# Fitting a nanobody to an addiction module antidote-like protein

The site on this addiction module antidote-like protein from Enterobacteriaceae posed a problem of mixed chemistry. Its helices and loops set acidic side chains among nonpolar ones and glycine-rich backbone. Covering nonpolar surface generally favors binding, but burying a polar group is costly unless a partner replaces the water it loses.

Target sequence: MIGRMKNPPHPGGLIAETLEESGMSIRELAKRLDVAPSTLARLVNEQSAISAEMAIRLAAVIGGAPHLWLGMQMDYDIARAEKVVDISHLAPIDQQDTTESPAHH

Starting nanobody (VHH): EVQLVESGGGLVQPGGSLRLSCAASGRTSSIKAMAWYRQAPGKGRELVAGILSGGYTRYADSVKGRFTISRDNAKNTLYLQMNSLRPEDTAVYYCAAISNLWGLDGFSDPDVYAYWGQGTLVTVSS

A model of the two together, with the target as the first chain:
Amino acid sequence: MIGRMKNPPHPGGLIAETLEESGMSIRELAKRLDVAPSTLARLVNEQSAISAEMAIRLAAVIGGAPHLWLGMQMDYDIARAEKVVDISHLAPIDQQDTTESPAHH
Amino acid sequence: EVQLVESGGGLVQPGGSLRLSCAASGRTSSIKAMAWYRQAPGKGRELVAGILSGGYTRYADSVKGRFTISRDNAKNTLYLQMNSLRPEDTAVYYCAAISNLWGLDGFSDPDVYAYWGQGTLVTVSS
């Protein structure tokens, strides 16, 4: 097991902290980010994912780096998906060599 | 202003465990990220693990699966649980903190952190 979190936080929580600490409204930060207030509100409420474009905007306006923001989102998404995605019926693709082809799954 | 004090270092046999603590005091509500770094004799400081104020964590590849970073916000204390210790884990372990996100990309640039503790020695030896 790689040392990743079991329940990584949604990156919207870090944005919410920034709003609280700065005293900015969602409307004020959305203006600084050049996005619709509803777009930012969904992210802060953890109802949408950070896109690469949004990660770049967040890094420019409140700090971090695009990779920090996207890394948080990726870890959140993988952790949630692992709880519900069933892979018990999936098999690795065969790798061929010169002497045999493995049986199908 | 933030002050950091590490504790919990010591001598341990290979395969053993230690838990390091870093007590933070001062303007601790402003801390956005904390990290554990270590420095072995004759080497530079290297990232061990980092944590954001919201709880997001990252680990150096060399310690993944063996070490766990955590923070108790009520106690303003950062922890490092170190299991399955190896001789190459021998180092002085430092706690670091920063009060903003500027410059922070993957926790691994020590020059980003504004606050440092004085370190606690961990020796892993037979």

All structures and binding effects here were computed, and none was measured. Each step applied one or more substitutions to the baseline, meaning the best design up to that point. Residues are numbered sequentially along each chain, without an antibody numbering scheme.

## 1. D111S

With D111S applied, predicted binding to the target was enhanced. Neither aspartate nor serine at this CDR3 position made lasting contact with the target. However, binder L104 gained a backbone-to-backbone hydrogen bond with target A65 and settled against target L68, suggesting an indirect effect on the loop. D111S entered the baseline.

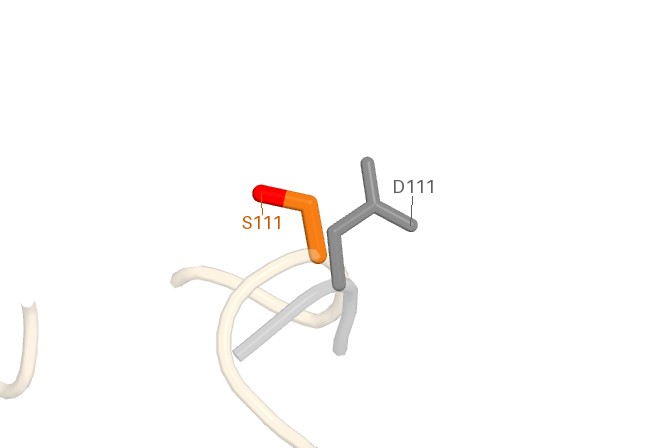
D111S, with no target residue near enough to draw; close-ups show old side chains in gray, new ones in orange and target residues in blue. Only one of the repeated predictions is pictured each time, with dashes for its possible hydrogen bonds; the text counts only contacts that most of the models share.

## 2. W102N/L104W/D105T

When W102N/L104W/D105T was applied, computed binding went down sharply. In the baseline's CDR3, W102 had covered target A60 through G63, L104 had engaged target A65 and L68, and D105 had rested on A65. The variant could not be placed reliably, and no single substitution could be blamed. All were discarded.

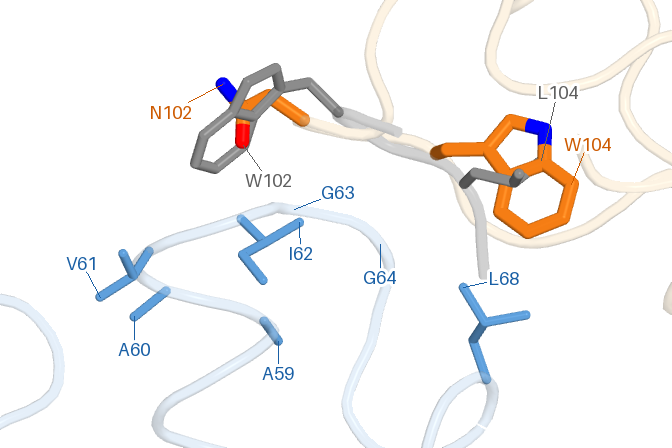
W102N and L104W beside target A59 through G64 and L68.

## 3. Y56A

With Y56A in place, the modelled target was engaged far worse than by the baseline. This CDR2 tyrosine had lain against target P9, G71, M72 and D75, hydrogen bonding to D75 and the G71 backbone. Alanine offers neither ring nor hydroxyl, which probably explains why no dependable complex emerged. Tyrosine stayed.

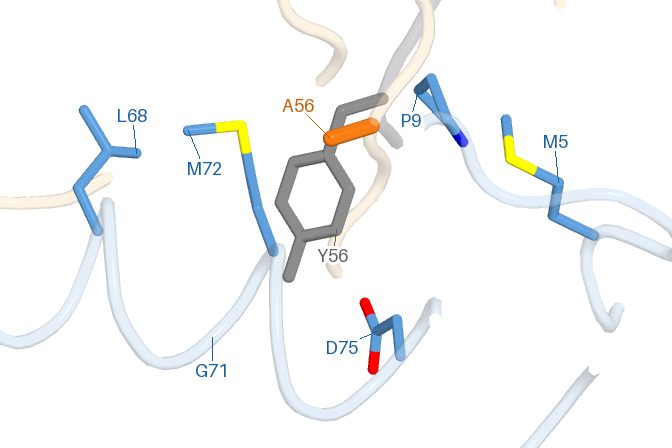
Y56A among target P9, G71, M72 and D75.

## 4. S53G

S53G appeared highly detrimental to predicted binding. The CDR2 serine had hydrogen bonded to target E17, whereas glycine only grazed target L14 and E17. Binder K32 also lost its salt bridge to E17. Depriving that carboxylate of these partners plausibly outweighed a new contact between binder L52 and target L68, and serine was retained.

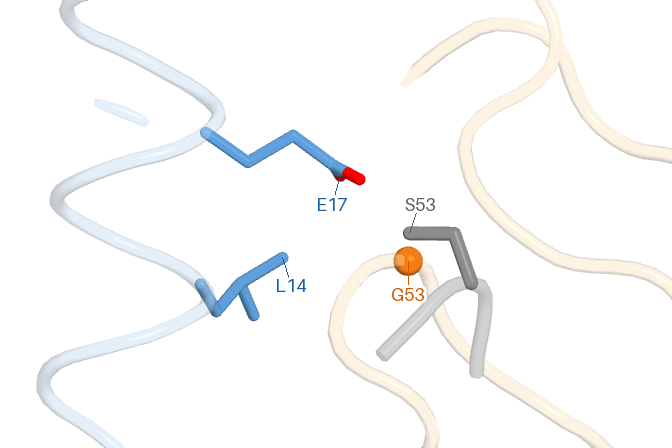
S53G next to target L14 and E17.

## 5. K32R/G55A/Y56R

The prediction for K32R/G55A/Y56R was severely impaired binding. K32 in CDR1 had formed salt bridges with target E17 and E21, while G55 in CDR2 had brushed target M5 and P9. The variant's position was uncertain. Losing the Y56 ring was a plausible cause, given step 3, but the other substitutions may have contributed. The baseline stood.

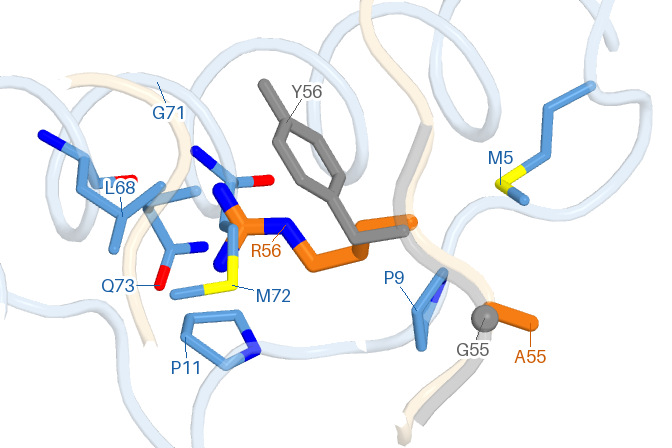
Y56R and G55A, overlaid on the earlier design's pose, near target M5, P9, G71 and M72.

## 6. I98V

Introducing I98V left the binder's predicted affinity about unchanged. Neither residue at this CDR3 position touched the target consistently, so shortening the side chain by one carbon apparently mattered little. The substitution was not carried forward.

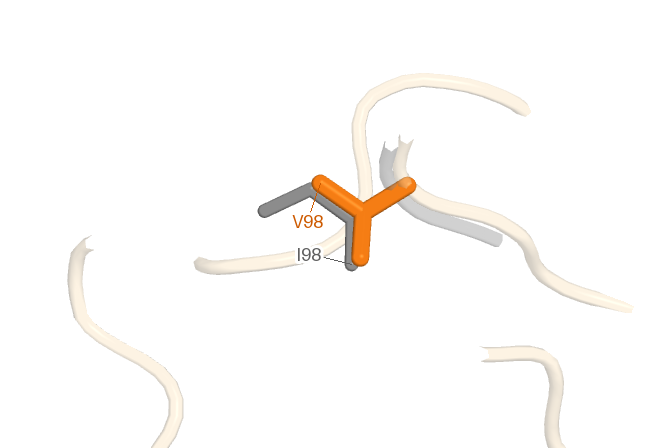
I98V, with no target residue close enough to be shown.

## 7. Y56Q

With Y56Q applied, binding was predicted to be greatly reduced, and no trustworthy arrangement was found. Glutamine can form hydrogen bonds, but lacks the flat face that tyrosine had presented to target P9 and M72. Together with Y56A, this suggested that neither a small nor a flexible polar side chain could replace the aromatic one. Y56 remained.

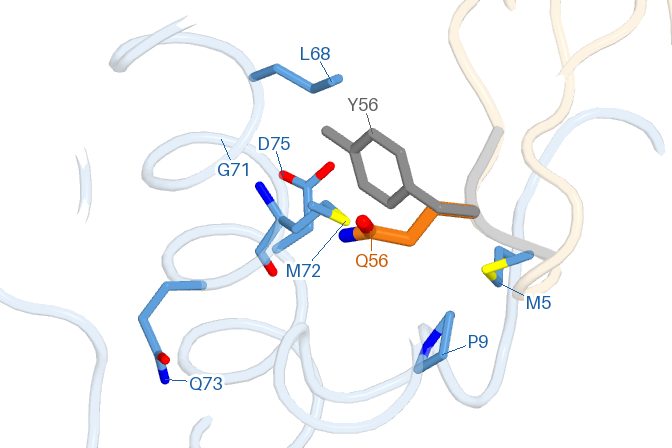
Y56Q, superimposed on the earlier design's pose, with target P9, G71, M72 and D75.

## 8. L52M/Y56F/W102T

When the binder received L52M/Y56F/W102T, modelled binding fell steeply. L52 in CDR2 had leaned on target M72. Phenylalanine kept the ring at position 56 without its hydrogen-bonding hydroxyl, and threonine offered much less surface than W102 had spread over target A60 through G63. With no reliable structure, these effects could not be separated. The set was dropped.

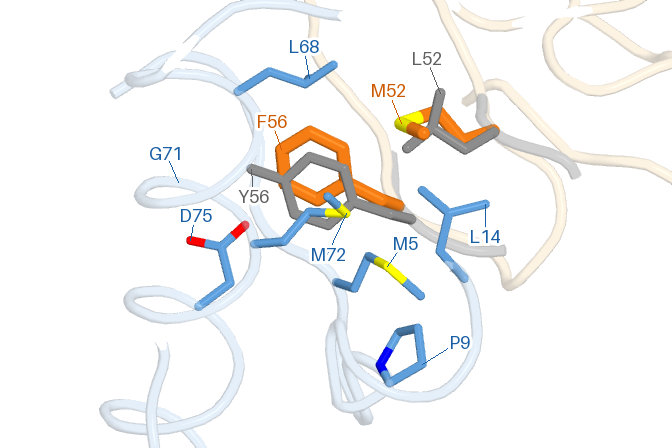
Y56F and L52M near target P9, L14, L68, M72 and D75.

## 9. L52I/W102L/G106D

With L52I/W102L/G106D in place, predicted engagement was far poorer than the baseline's, and the binding geometry was unresolved. The substitutions altered the branching of the residue beside target M72, shrank the one covering target A60 through G63, and added charge at a CDR3 position that had lacked stable contact. Every variant without W102 had fared badly, although each carried other substitutions too. None of these was kept.

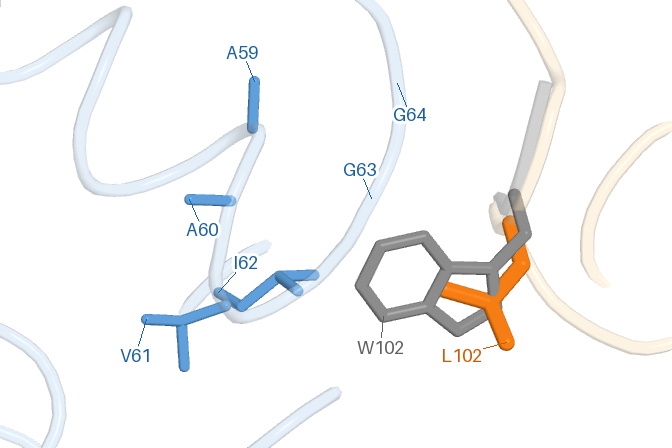
W102L alongside target A59 through G64.

## 10. T57I

T57I appeared largely inconsequential for computed binding. In CDR2, isoleucine made fuller contact with target M5 than threonine had, but binder L104 lost its packing against target L68. The gain and loss may have cancelled, and the baseline kept threonine.

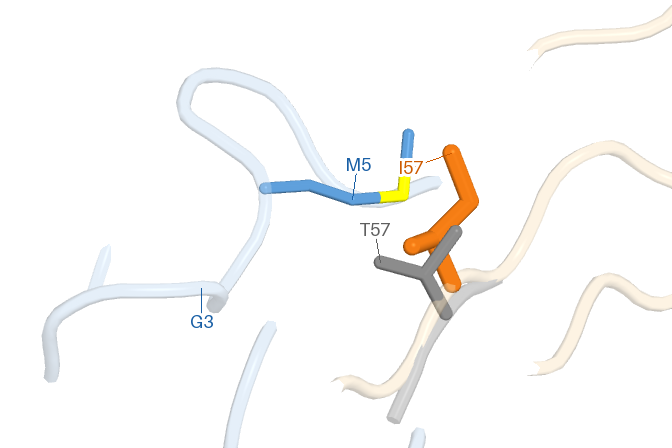
T57I beside target G3 and M5.

## 11. S53G/Y56F/Y59N

For S53G/Y56F/Y59N, the calculation returned strongly impaired binding. Binder F56 preserved the ring contacts but lost the hydrogen bonds to target G71 and D75. Target E17 again lost its bonds to binder positions 53 and 32, while binder N59 merely skimmed target G3. New contacts from binder L52 to target L68 and binder R58 to target D75 evidently did not compensate. S53G alone had been very damaging, so the hydroxyl's value remained unclear. The baseline was unchanged.

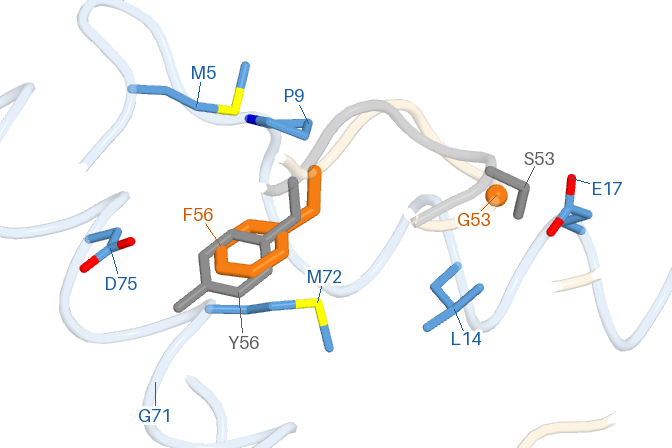
Y56F and S53G with target P9, L14, E17, G71, M72 and D75.

## 12. G54F

Introducing G54F increased the binder's predicted affinity. The CDR2 glycine had made a backbone hydrogen bond to target E17, whereas phenylalanine nestled against target P9, P11, G13, L14 and M72. Burying this largely nonpolar patch probably repaid the loss of that bond, along with the lost packing of binder L52 on target M72 and binder Y56 on target G71. G54F joined D111S in the baseline.

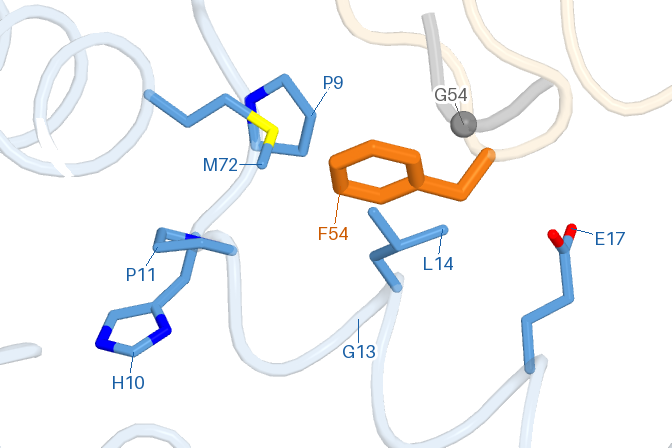
G54F among target P9, P11, G13, L14, E17 and M72.

## 13. F54S/R58Y/D105S

With F54S/R58Y/D105S applied, expected binding was much reduced. Serine at position 54 only brushed target P9 and E17, Y58 lacked the salt bridge that R58 had made with target D75, and S105 loosened the contact with target A65. The binder shifted, bringing its L52 against target M72 and its L101 against target W69. Losing the ring and the salt bridge seemed the likeliest explanation, though neither loss was isolated. The variant was set aside.

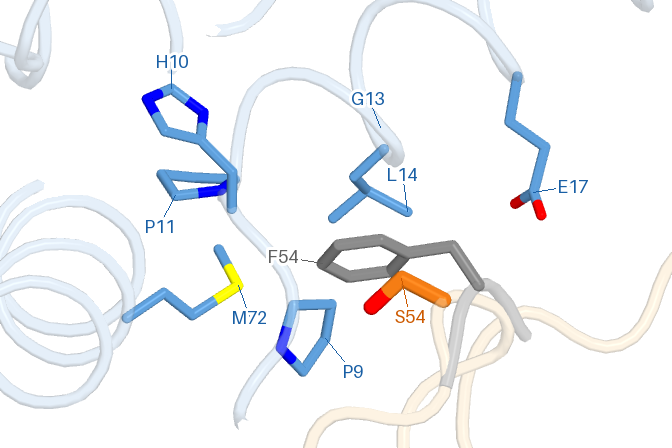
F54S facing target P9, P11, L14, E17 and M72.

## 14. G55D

When G55D was applied, predicted binding dropped heavily. Glycine had lightly touched target P9, and aspartate lightly touched target M5 and P9, so the contacts did not explain the result. CDR2 may need glycine's backbone freedom here, or may tolerate negative charge poorly. Glycine was kept.

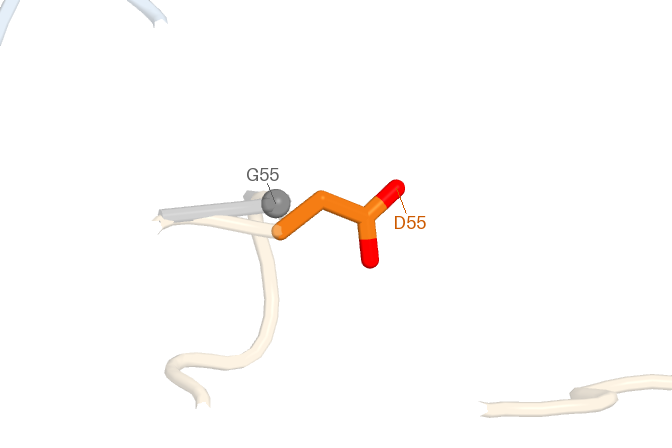
G55D, with no target residue within drawing distance.

## 15. Y59Q/N100S/D105S

With Y59Q/N100S/D105S in place, the target was predicted to be engaged better than by the baseline. In CDR2, Q59 made glancing contact with target G3 and R4, where tyrosine had made none consistently. In CDR3, position 100 still lacked steady contact, and S105 traded aspartate's packing against target A65 for faint contacts with A65, H67 and L68. These small changes offered no clear explanation or way to assign credit. All three substitutions entered the baseline.

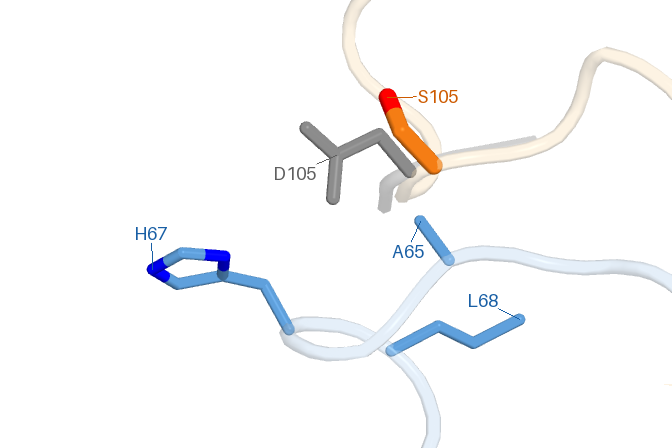
D105S near target A65, H67 and L68.

## 16. S105R

S105R appeared roughly neutral for modelled binding. Arginine rested on target A65, replacing serine's light touches on A65, H67 and L68, but formed no salt bridge. The position seemed tolerant of size and charge, and the baseline retained serine.

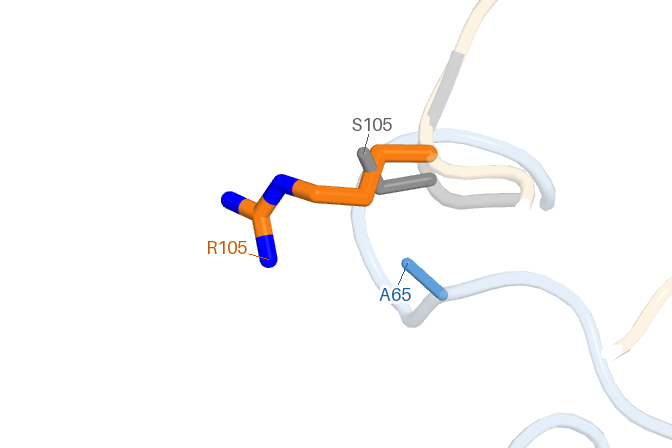
S105R beside target A65.

## The resulting design

The best design overall came from step 15 and carried G54F/Y59Q/N100S/D105S/D111S. Its predicted binding ranked far above that of the start, and its interface was modelled with confidence.

Final sequence: EVQLVESGGGLVQPGGSLRLSCAASGRTSSIKAMAWYRQAPGKGRELVAGILSFGYTRQADSVKGRFTISRDNAKNTLYLQMNSLRPEDTAVYYCAAISSLWGLSGFSDPSVYAYWGQGTLVTVSS

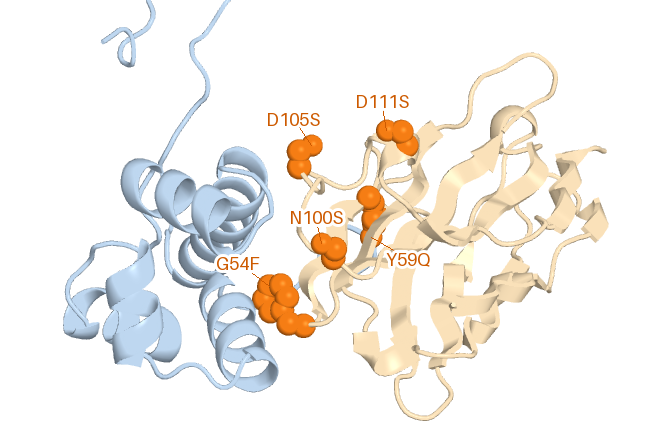
The whole final complex, with the target pale blue, the binder pale orange and side chains that differ from the start as orange spheres.

## What this target wants from a binder

The predictions favored two aromatic residues in CDR2: F54 on the nonpolar patch around target P9, P11, L14 and M72, and Y56 against P9 and M72 with a hydrogen bond to target D75. They also favored partners for the target's acids, with binder K32 bridging E17 and E21, S53 hydrogen bonding to E17, and R58 pairing with D75. In CDR3, nonpolar L101 met target L14 and G63 and bonded backbone to backbone with G64, while the broad ring of W102 covered target A60 through G63. Support for binder K32, R58 and W102 came from contacts and combined substitutions, and for L101 from contacts alone.

Binder positions 57, 98 and 105 tolerated the single substitutions tried, and serine was preferred to aspartate at 111. The predictions argued against replacing Y56 with a nonaromatic residue, removing the S53 side chain or putting aspartate at position 55 and, less directly, against shrinking F54 or W102.